# A helical minibinder against an OmpR/PhoB-type domain

A protein surface that mixes charged and nonpolar groups poses a double problem: a partner has to cover the exposed hydrocarbon while accommodating charges that water already solvates well. The site studied here, on an OmpR/PhoB-type domain-containing protein from Burkholderiales, was such a surface, with valines and leucines on its strands and acidic and basic side chains nearby. All structures and binding effects described here were predicted by computation, and none was measured.

Target sequence: MRRSRPVSSATELGDLRFDRDTRRATVRGEPLELSPREWMLLELLLSQRDRVVTKDQIGEAWALDRTEAGAPSSIEVYIHRLRRKLEQSGLSIRTVRGLGYLLEAEA

Starting binder sequence: QRRLSAEEMLREMERMAKESGSKEMYEAYQDFAREYRENPKRDRRILSSVYEEFRKKFEAAMAQ

Folding the sequences together gives this model.
Amino acid sequence: MRRSRPVSSATELGDLRFDRDTRRATVRGEPLELSPREWMLLELLLSQRDRVVTKDQIGEAWALDRTEAGAPSSIEVYIHRLRRKLEQSGLSIRTVRGLGYLLEAEA
Amino acid sequence: QRRLSAEEMLREMERMAKESGSKEMYEAYQDFAREYRENPKRDRRILSSVYEEFRKKFEAAMAQ
């Protein structure tokens, strides 16, 4: 009997597991509590791993989602919060001064 | 087609930063160049993306 394996939509990097279909993320198996904007930021950074993501790109991604009505905090605040939530994941968000941010796996 | 080497990308970033007259761009170049020289193997993966975004920023500044 042959078993087919479905193509997984989950991304695994370091100790992070990020599943778009279930909208769940874990670090070392523990659930990651993400606001909608933190989720979108992490999704964008993961899709562009090792590439610079500009503030304009982040703003454009957030503009497509109207679920967080009201004035958003600055991008820097969301980056700070996401950094803290990614502690012990083996990943870091690097600020590239004057250009944007990128997600990379630590050595 | 010829790809730029890592050293050529860094040199071009420096030239662009100086031509822009932008303190912000020059400081961005200096910070990245210092980090690259401290860990070239790590930063080589991202260098092309950093260079591309730096070039876009330069072109936008010069269009003003």

The 64-residue binder met the target through its second and third helices. Helix 2 formed salt bridges with target Arg94 and Arg97, while helix 3 lay across target Val52, Val96, Leu99 and Leu102 and made salt bridges of its own. Every mutation below was made in the binder, on the best design so far.

1. R42Q and K57Y altered both ends of the helix 3 contact. Binder Arg42 had paired with target Glu104, close to the like charge of target Arg94, and binder Lys57 had hydrogen-bonded to the backbone of target Gly98. The predicted outcome was a large loss of binding. No reliable bound arrangement emerged, and the two mutations could not be judged separately.

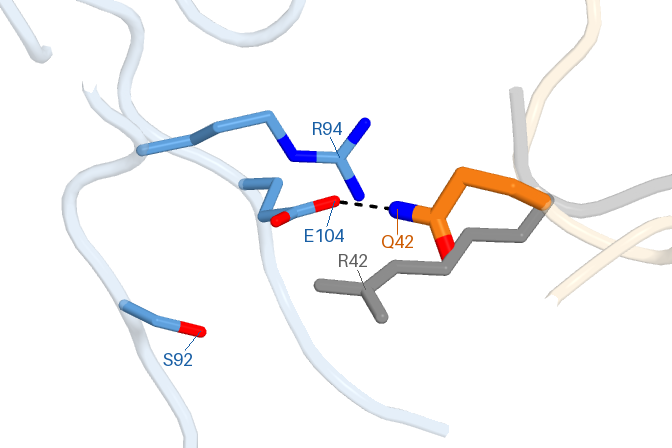
R42Q beside target Ser92, Arg94 and Glu104, with the old side chain gray, the new one orange and target residues blue. Here and below, any dashes link polar atoms that lie close in one sampled model; the description keeps to bonds found in a majority of the models.

2. E27M and E35K replaced two helix 2 glutamates that had formed salt bridges with target Arg97 and Arg94, respectively. Modelled binding was essentially unaffected, and the starting design was retained. Met27 packed against Arg97, Lys35 found no steady partner, and binder Asp31 lost its bridge to Arg97. These exposed ion pairs may have contributed little, or the new packing may have compensated.

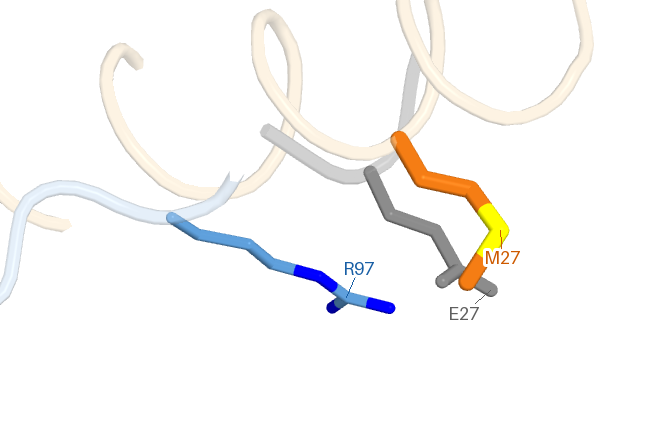
E27M beside target Arg97.

3. L47A and E53L both lay in helix 3, where Leu47 had made no steady target contact and Glu53 had rested on target Val52 and Leu99. There was reason to expect stronger binding, and this variant became the best design so far. Leu53 covered both residues and target Thr54, while Ala47 stayed off the interface. Binder Val50 lost its packing on target Val96, and binder Phe54 on target Leu99. Replacing a carboxylate with hydrocarbon over a nonpolar patch was a plausible source of the gain, although neither mutation was tested alone.

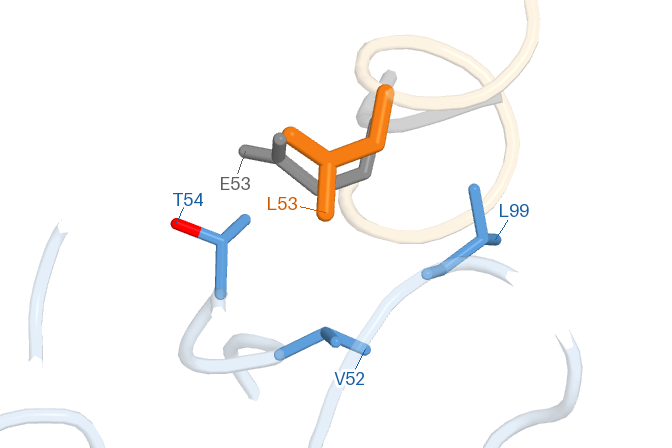
E53L with target Val52, Thr54 and Leu99.

4. E35D shortened the helix 2 acid that paired with target Arg94. Of the best design so far and this variant, neither was predicted to bind better, and the mutation was not kept. Asp35 made the same salt bridge, perhaps because the flexible arginine could accommodate a shorter partner.

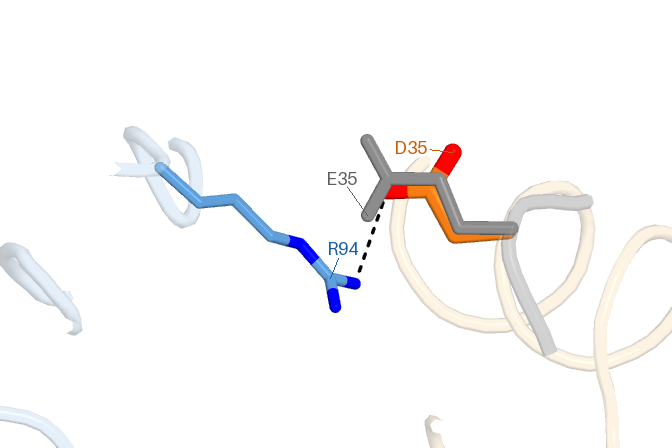
E35D beside target Arg94.

5. D43A and I46L changed neighbors on helix 3. Asp43 had bridged to target Arg94 while lying near target Glu104, and Ile46 had packed on target Asp50 and Leu102. Modelled binding dropped sharply, leaving no dependable structure of the complex. The loss of a polar partner for Arg94, the altered branching at position 46, or both could have been responsible.

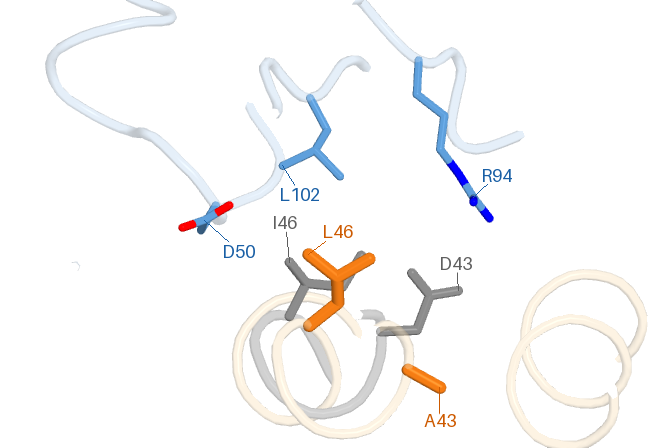
I46L and D43A with target Asp50, Arg94 and Leu102.

6. D31K and R45N replaced Asp31 of helix 2 and Arg45 of helix 3, which had packed and formed salt bridges with target Arg97 and Asp50, respectively. The computed outcome was a large loss of binding, with no convincing placement of the binder. Removing two ion pairs while putting a positive charge near Arg97 probably made a poor electrostatic match.

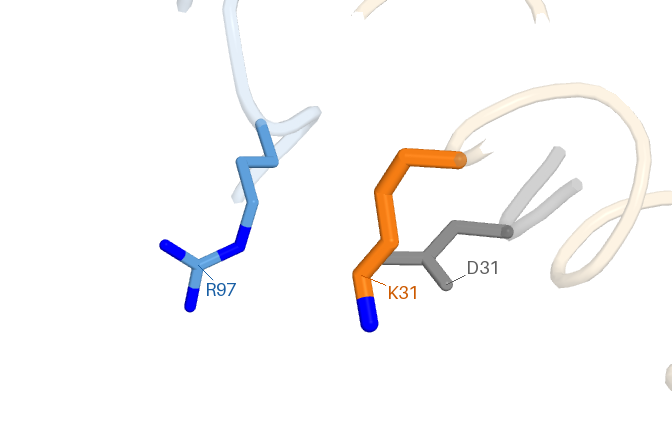
D31K beside target Arg97.

7. R45S changed only the arginine that lay against target Asp50 and paired with it. Predicted binding was poorer. Ser45 hardly reached the aspartate, which suggested that the length and positive charge of arginine had been useful here.

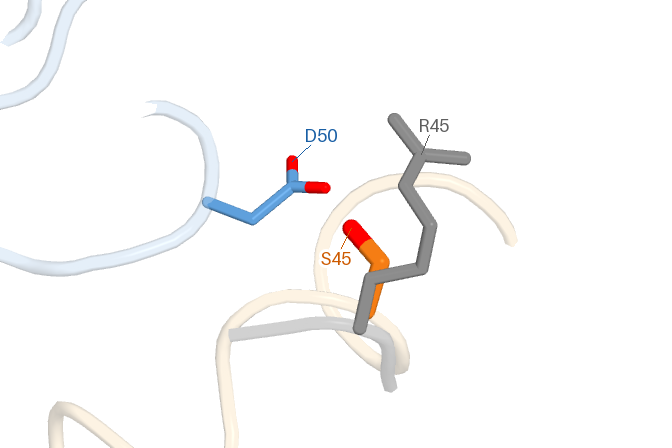
R45S beside target Asp50.

8. K57T replaced the helix 3 lysine, which by now only grazed target Gly98 and Leu99. Binding was expected to be much weaker, and the binder could not be placed with confidence. Such faint contacts did not explain so large an effect.

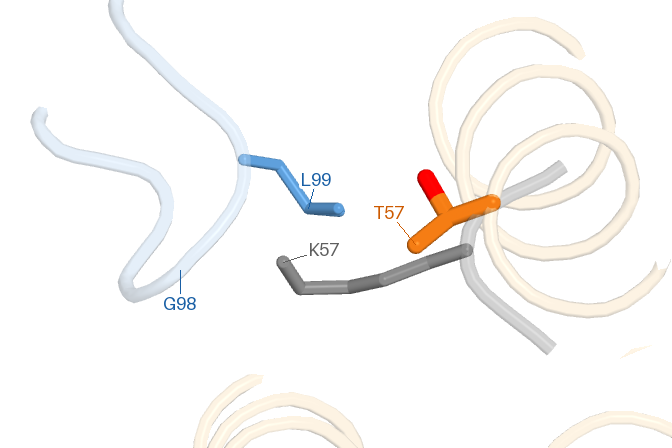
K57T near target Gly98 and Leu99.

9. D43K and R45Q replaced the binder's salt-bridge partners for target Arg94 and Asp50, respectively. Of the two designs, the best design so far was predicted to be much the better binder. In the variant's altered pose, Lys43 paired with Asp50, and Gln45 only brushed target Asp50 and Arg51. The new ion pair apparently could not make up for the two original ones.

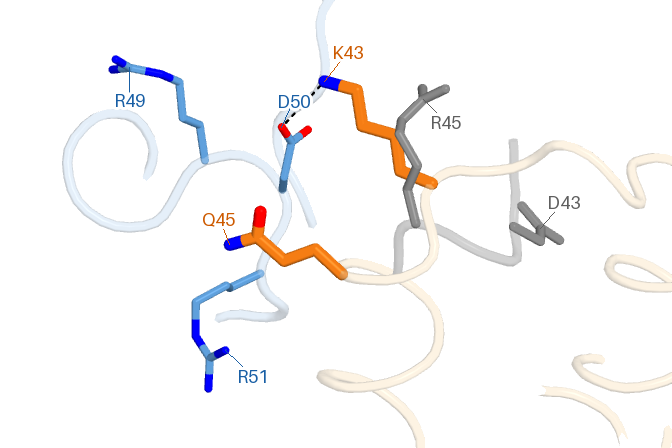
D43K and R45Q with target Arg49, Asp50 and Arg51, the old binder laid onto the new pose.

10. R42K and V50N both fell in helix 3. Arg42 had paired with target Glu104 and hydrogen-bonded to the backbone of target Ala105, while Val50 now packed on target Leu99. Computed binding fell steeply, and no trustworthy complex was obtained. Lysine preserved the charge, so a polar amide against the leucine seemed the likelier cause, though the pair could not establish this.

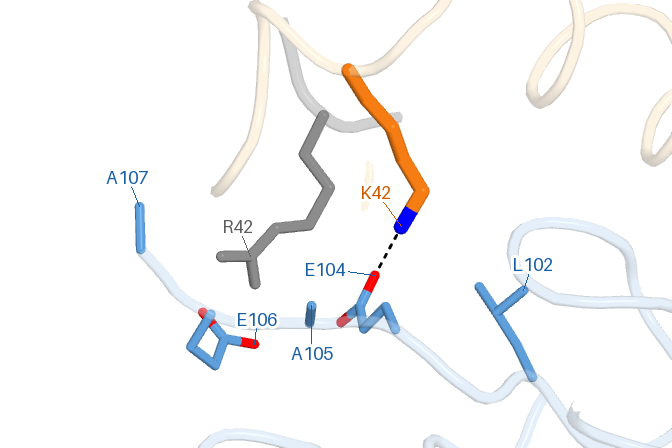
R42K with target Leu102, Glu104, Ala105, Glu106 and Ala107.

11. V50A trimmed the same binder valine that rested on target Leu99. The predicted outcome was a large loss of binding, without a well-defined bound position. Together with variant 10, this suggested that position 50 needed both nonpolar character and enough bulk to fill the space.

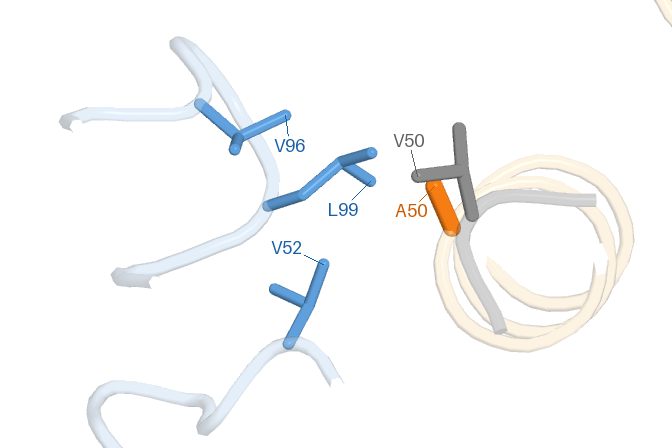
V50A with target Val52, Val96 and Leu99.

12. K57E reversed the charge of the lysine that lightly touched target Gly98 and Leu99. Modelled binding was far poorer. Glu57 made no lasting contact with the target. Lysine's charge might have suited the backbone carbonyls of the nearby loop, but the contacts gave little evidence of this.

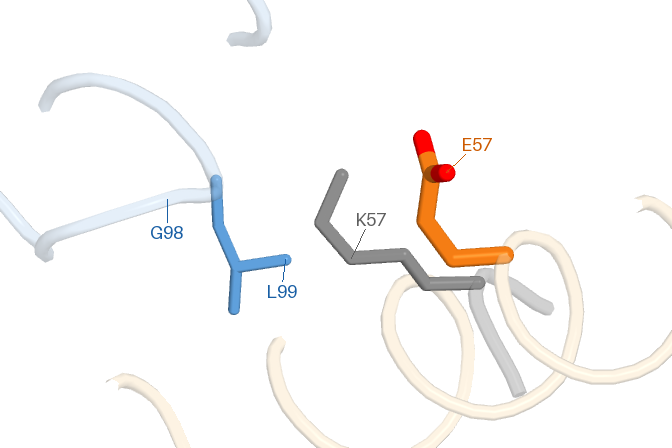
K57E near target Gly98 and Leu99.

13. E27D and K57R both conserved charge. Binder Glu27 had packed and paired with target Arg97, and binder Lys57 had skimmed target Gly98 and Leu99. There was reason to expect weaker binding. Arg57 gained a hydrogen bond to the Gly98 backbone, but Asp27 scarcely met Arg97, so the lost salt bridge may have outweighed the new bond.

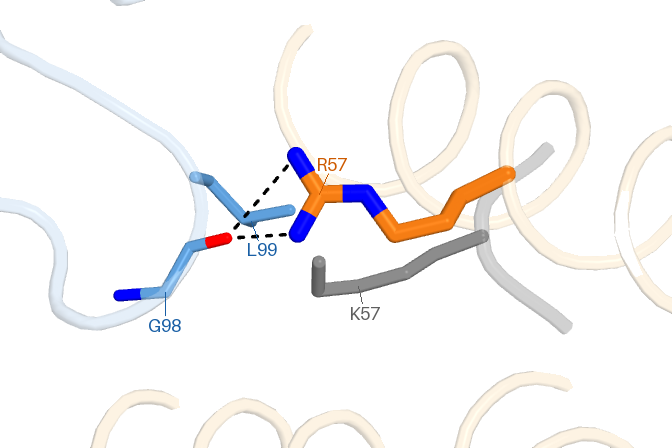
K57R, one of this variant's two mutations, with target Gly98 and Leu99.

14. K57R was next made alone, at the same light contact with target Gly98 and Leu99. Between this variant and the best design so far, the prediction favored the latter. Arg57 again bonded to the Gly98 backbone, but binder Glu27 lost its contacts with target Arg97 and binder Arg45 its packing on target Asp50. The larger side chain may have displaced the binder, and the loss in variant 13 need not have come from E27D.

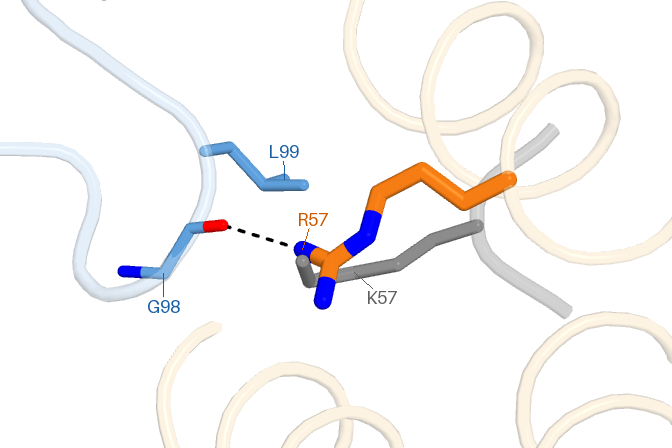
K57R alone, with target Gly98 and Leu99.

15. D43N neutralized the helix 3 aspartate that bridged to target Arg94 but sat close to target Glu104. Modelled binding rose, and the mutation was carried forward. Asn43 hydrogen-bonded to Arg94, and binder Arg42 now packed on that arginine too. The amide probably relieved repulsion from Glu104 while keeping a polar link to Arg94, which neither alanine nor lysine was suited to provide.

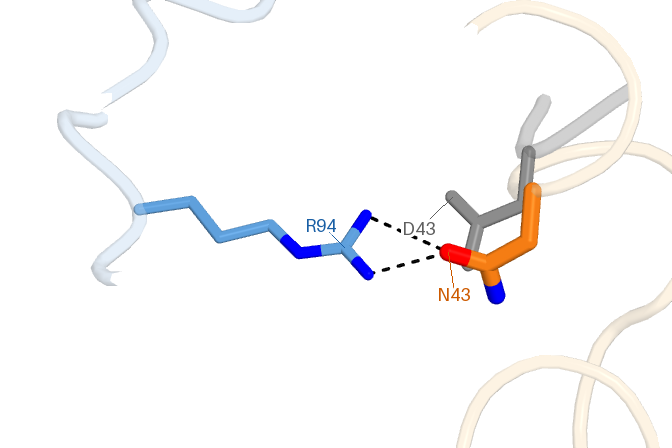
D43N beside target Arg94.

16. R42Q returned, this time alone, replacing an arginine that paired with target Glu104 and lay against the like-charged target Arg94. The predicted outcome was no real change in binding, and Arg42 was retained. Gln42 hydrogen-bonded to Glu104, so the loss of attraction and the relief of repulsion may have cancelled. This cast suspicion on K57Y in variant 1, although the background had since changed.

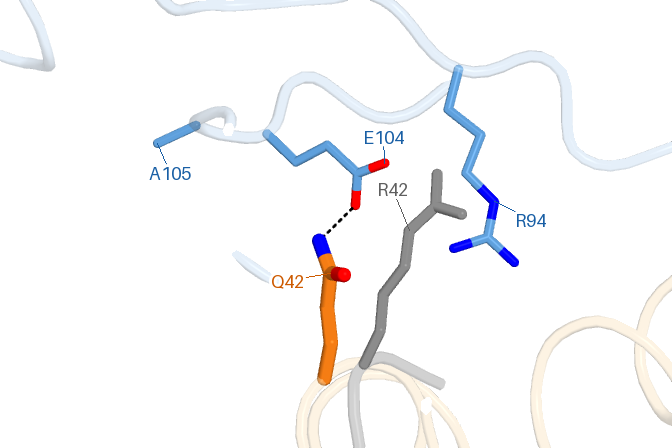
R42Q with target Arg94, Glu104 and Ala105.

17. R42M and K57R replaced binder Arg42, in contact with target Arg94 and Glu104, and binder Lys57, which now packed on target Leu99. Computed binding was far poorer, and no credible complex resulted. K57R had already been unfavorable, and methionine's inability to offer Glu104 a polar partner may have added to the cost.

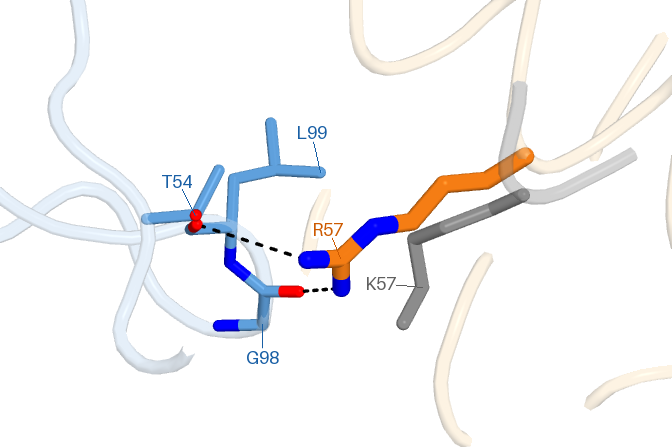
K57R, made together with R42M, near target Thr54, Gly98 and Leu99.

18. A28I enlarged a helix 2 alanine that had only just reached target Arg97 and Gly98. Binding was expected to be stronger, and this variant became the best design so far. Ile28 packed on target Gly98 and Leu99. It probably filled an open space and buried more of the leucine already contacted by helix 3.

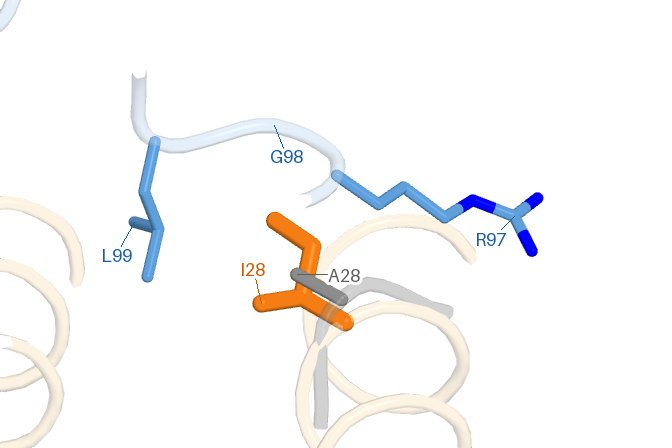
A28I with target Arg97, Gly98 and Leu99.

19. R42W put an aromatic ring in place of the arginine that packed on target Arg94 and paired with target Glu104. Of the two, the best design so far was the better predicted binder. Trp42 made only glancing contact with target Arg94, Leu102 and Glu104. Binder Asn43 switched its hydrogen bond from Arg94 to target Asp50, and binder Val50 lost its packing on target Leu99. The rigid ring apparently fitted this charged edge poorly and disturbed contacts along the helix.

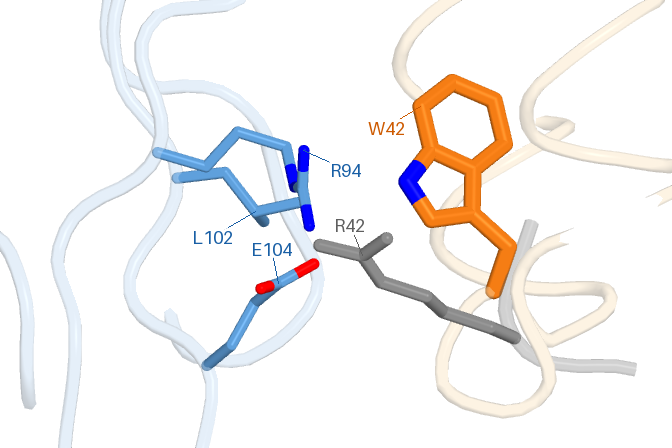
R42W with target Arg94, Leu102 and Glu104.

The best design overall was variant 18, carrying A28I, D43N, L47A and E53L. It was predicted to bind far better than the starting design, and its interface was modelled with confidence.

Final binder sequence: QRRLSAEEMLREMERMAKESGSKEMYEIYQDFAREYRENPKRNRRIASSVYELFRKKFEAAMAQ

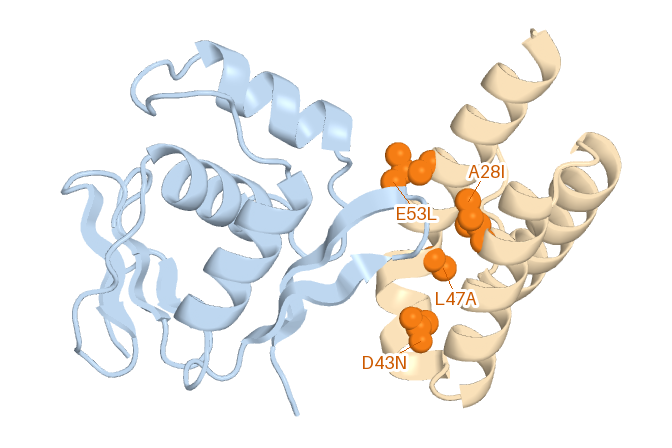
The final complex, with the target pale blue, the binder pale orange and the side chains that differ from the start as orange spheres.

The predictions favored nonpolar cover for target Leu99 and its neighbors, supplied by binder Ile28, Val50 and Leu53, with a smaller or polar residue at position 50 best avoided. Binder Ile46 on target Leu102 and Ser49 on the backbone of target Val52 extended the interface, though neither was varied alone.

Around this patch, the predictions favored a neutral amide at binder position 43, facing target Arg94, and arginine at 45 for target Asp50. Position 42 accepted arginine or glutamine opposite target Glu104, but tryptophan was disfavored. Acids at binder positions 27, 31 and 35 met the target's arginines, with some latitude at 27 and 35, and binder Glu52 paired with target Arg51. Lys57 was best left alone despite its slight contacts, since every variant that replaced it was predicted to bind less well.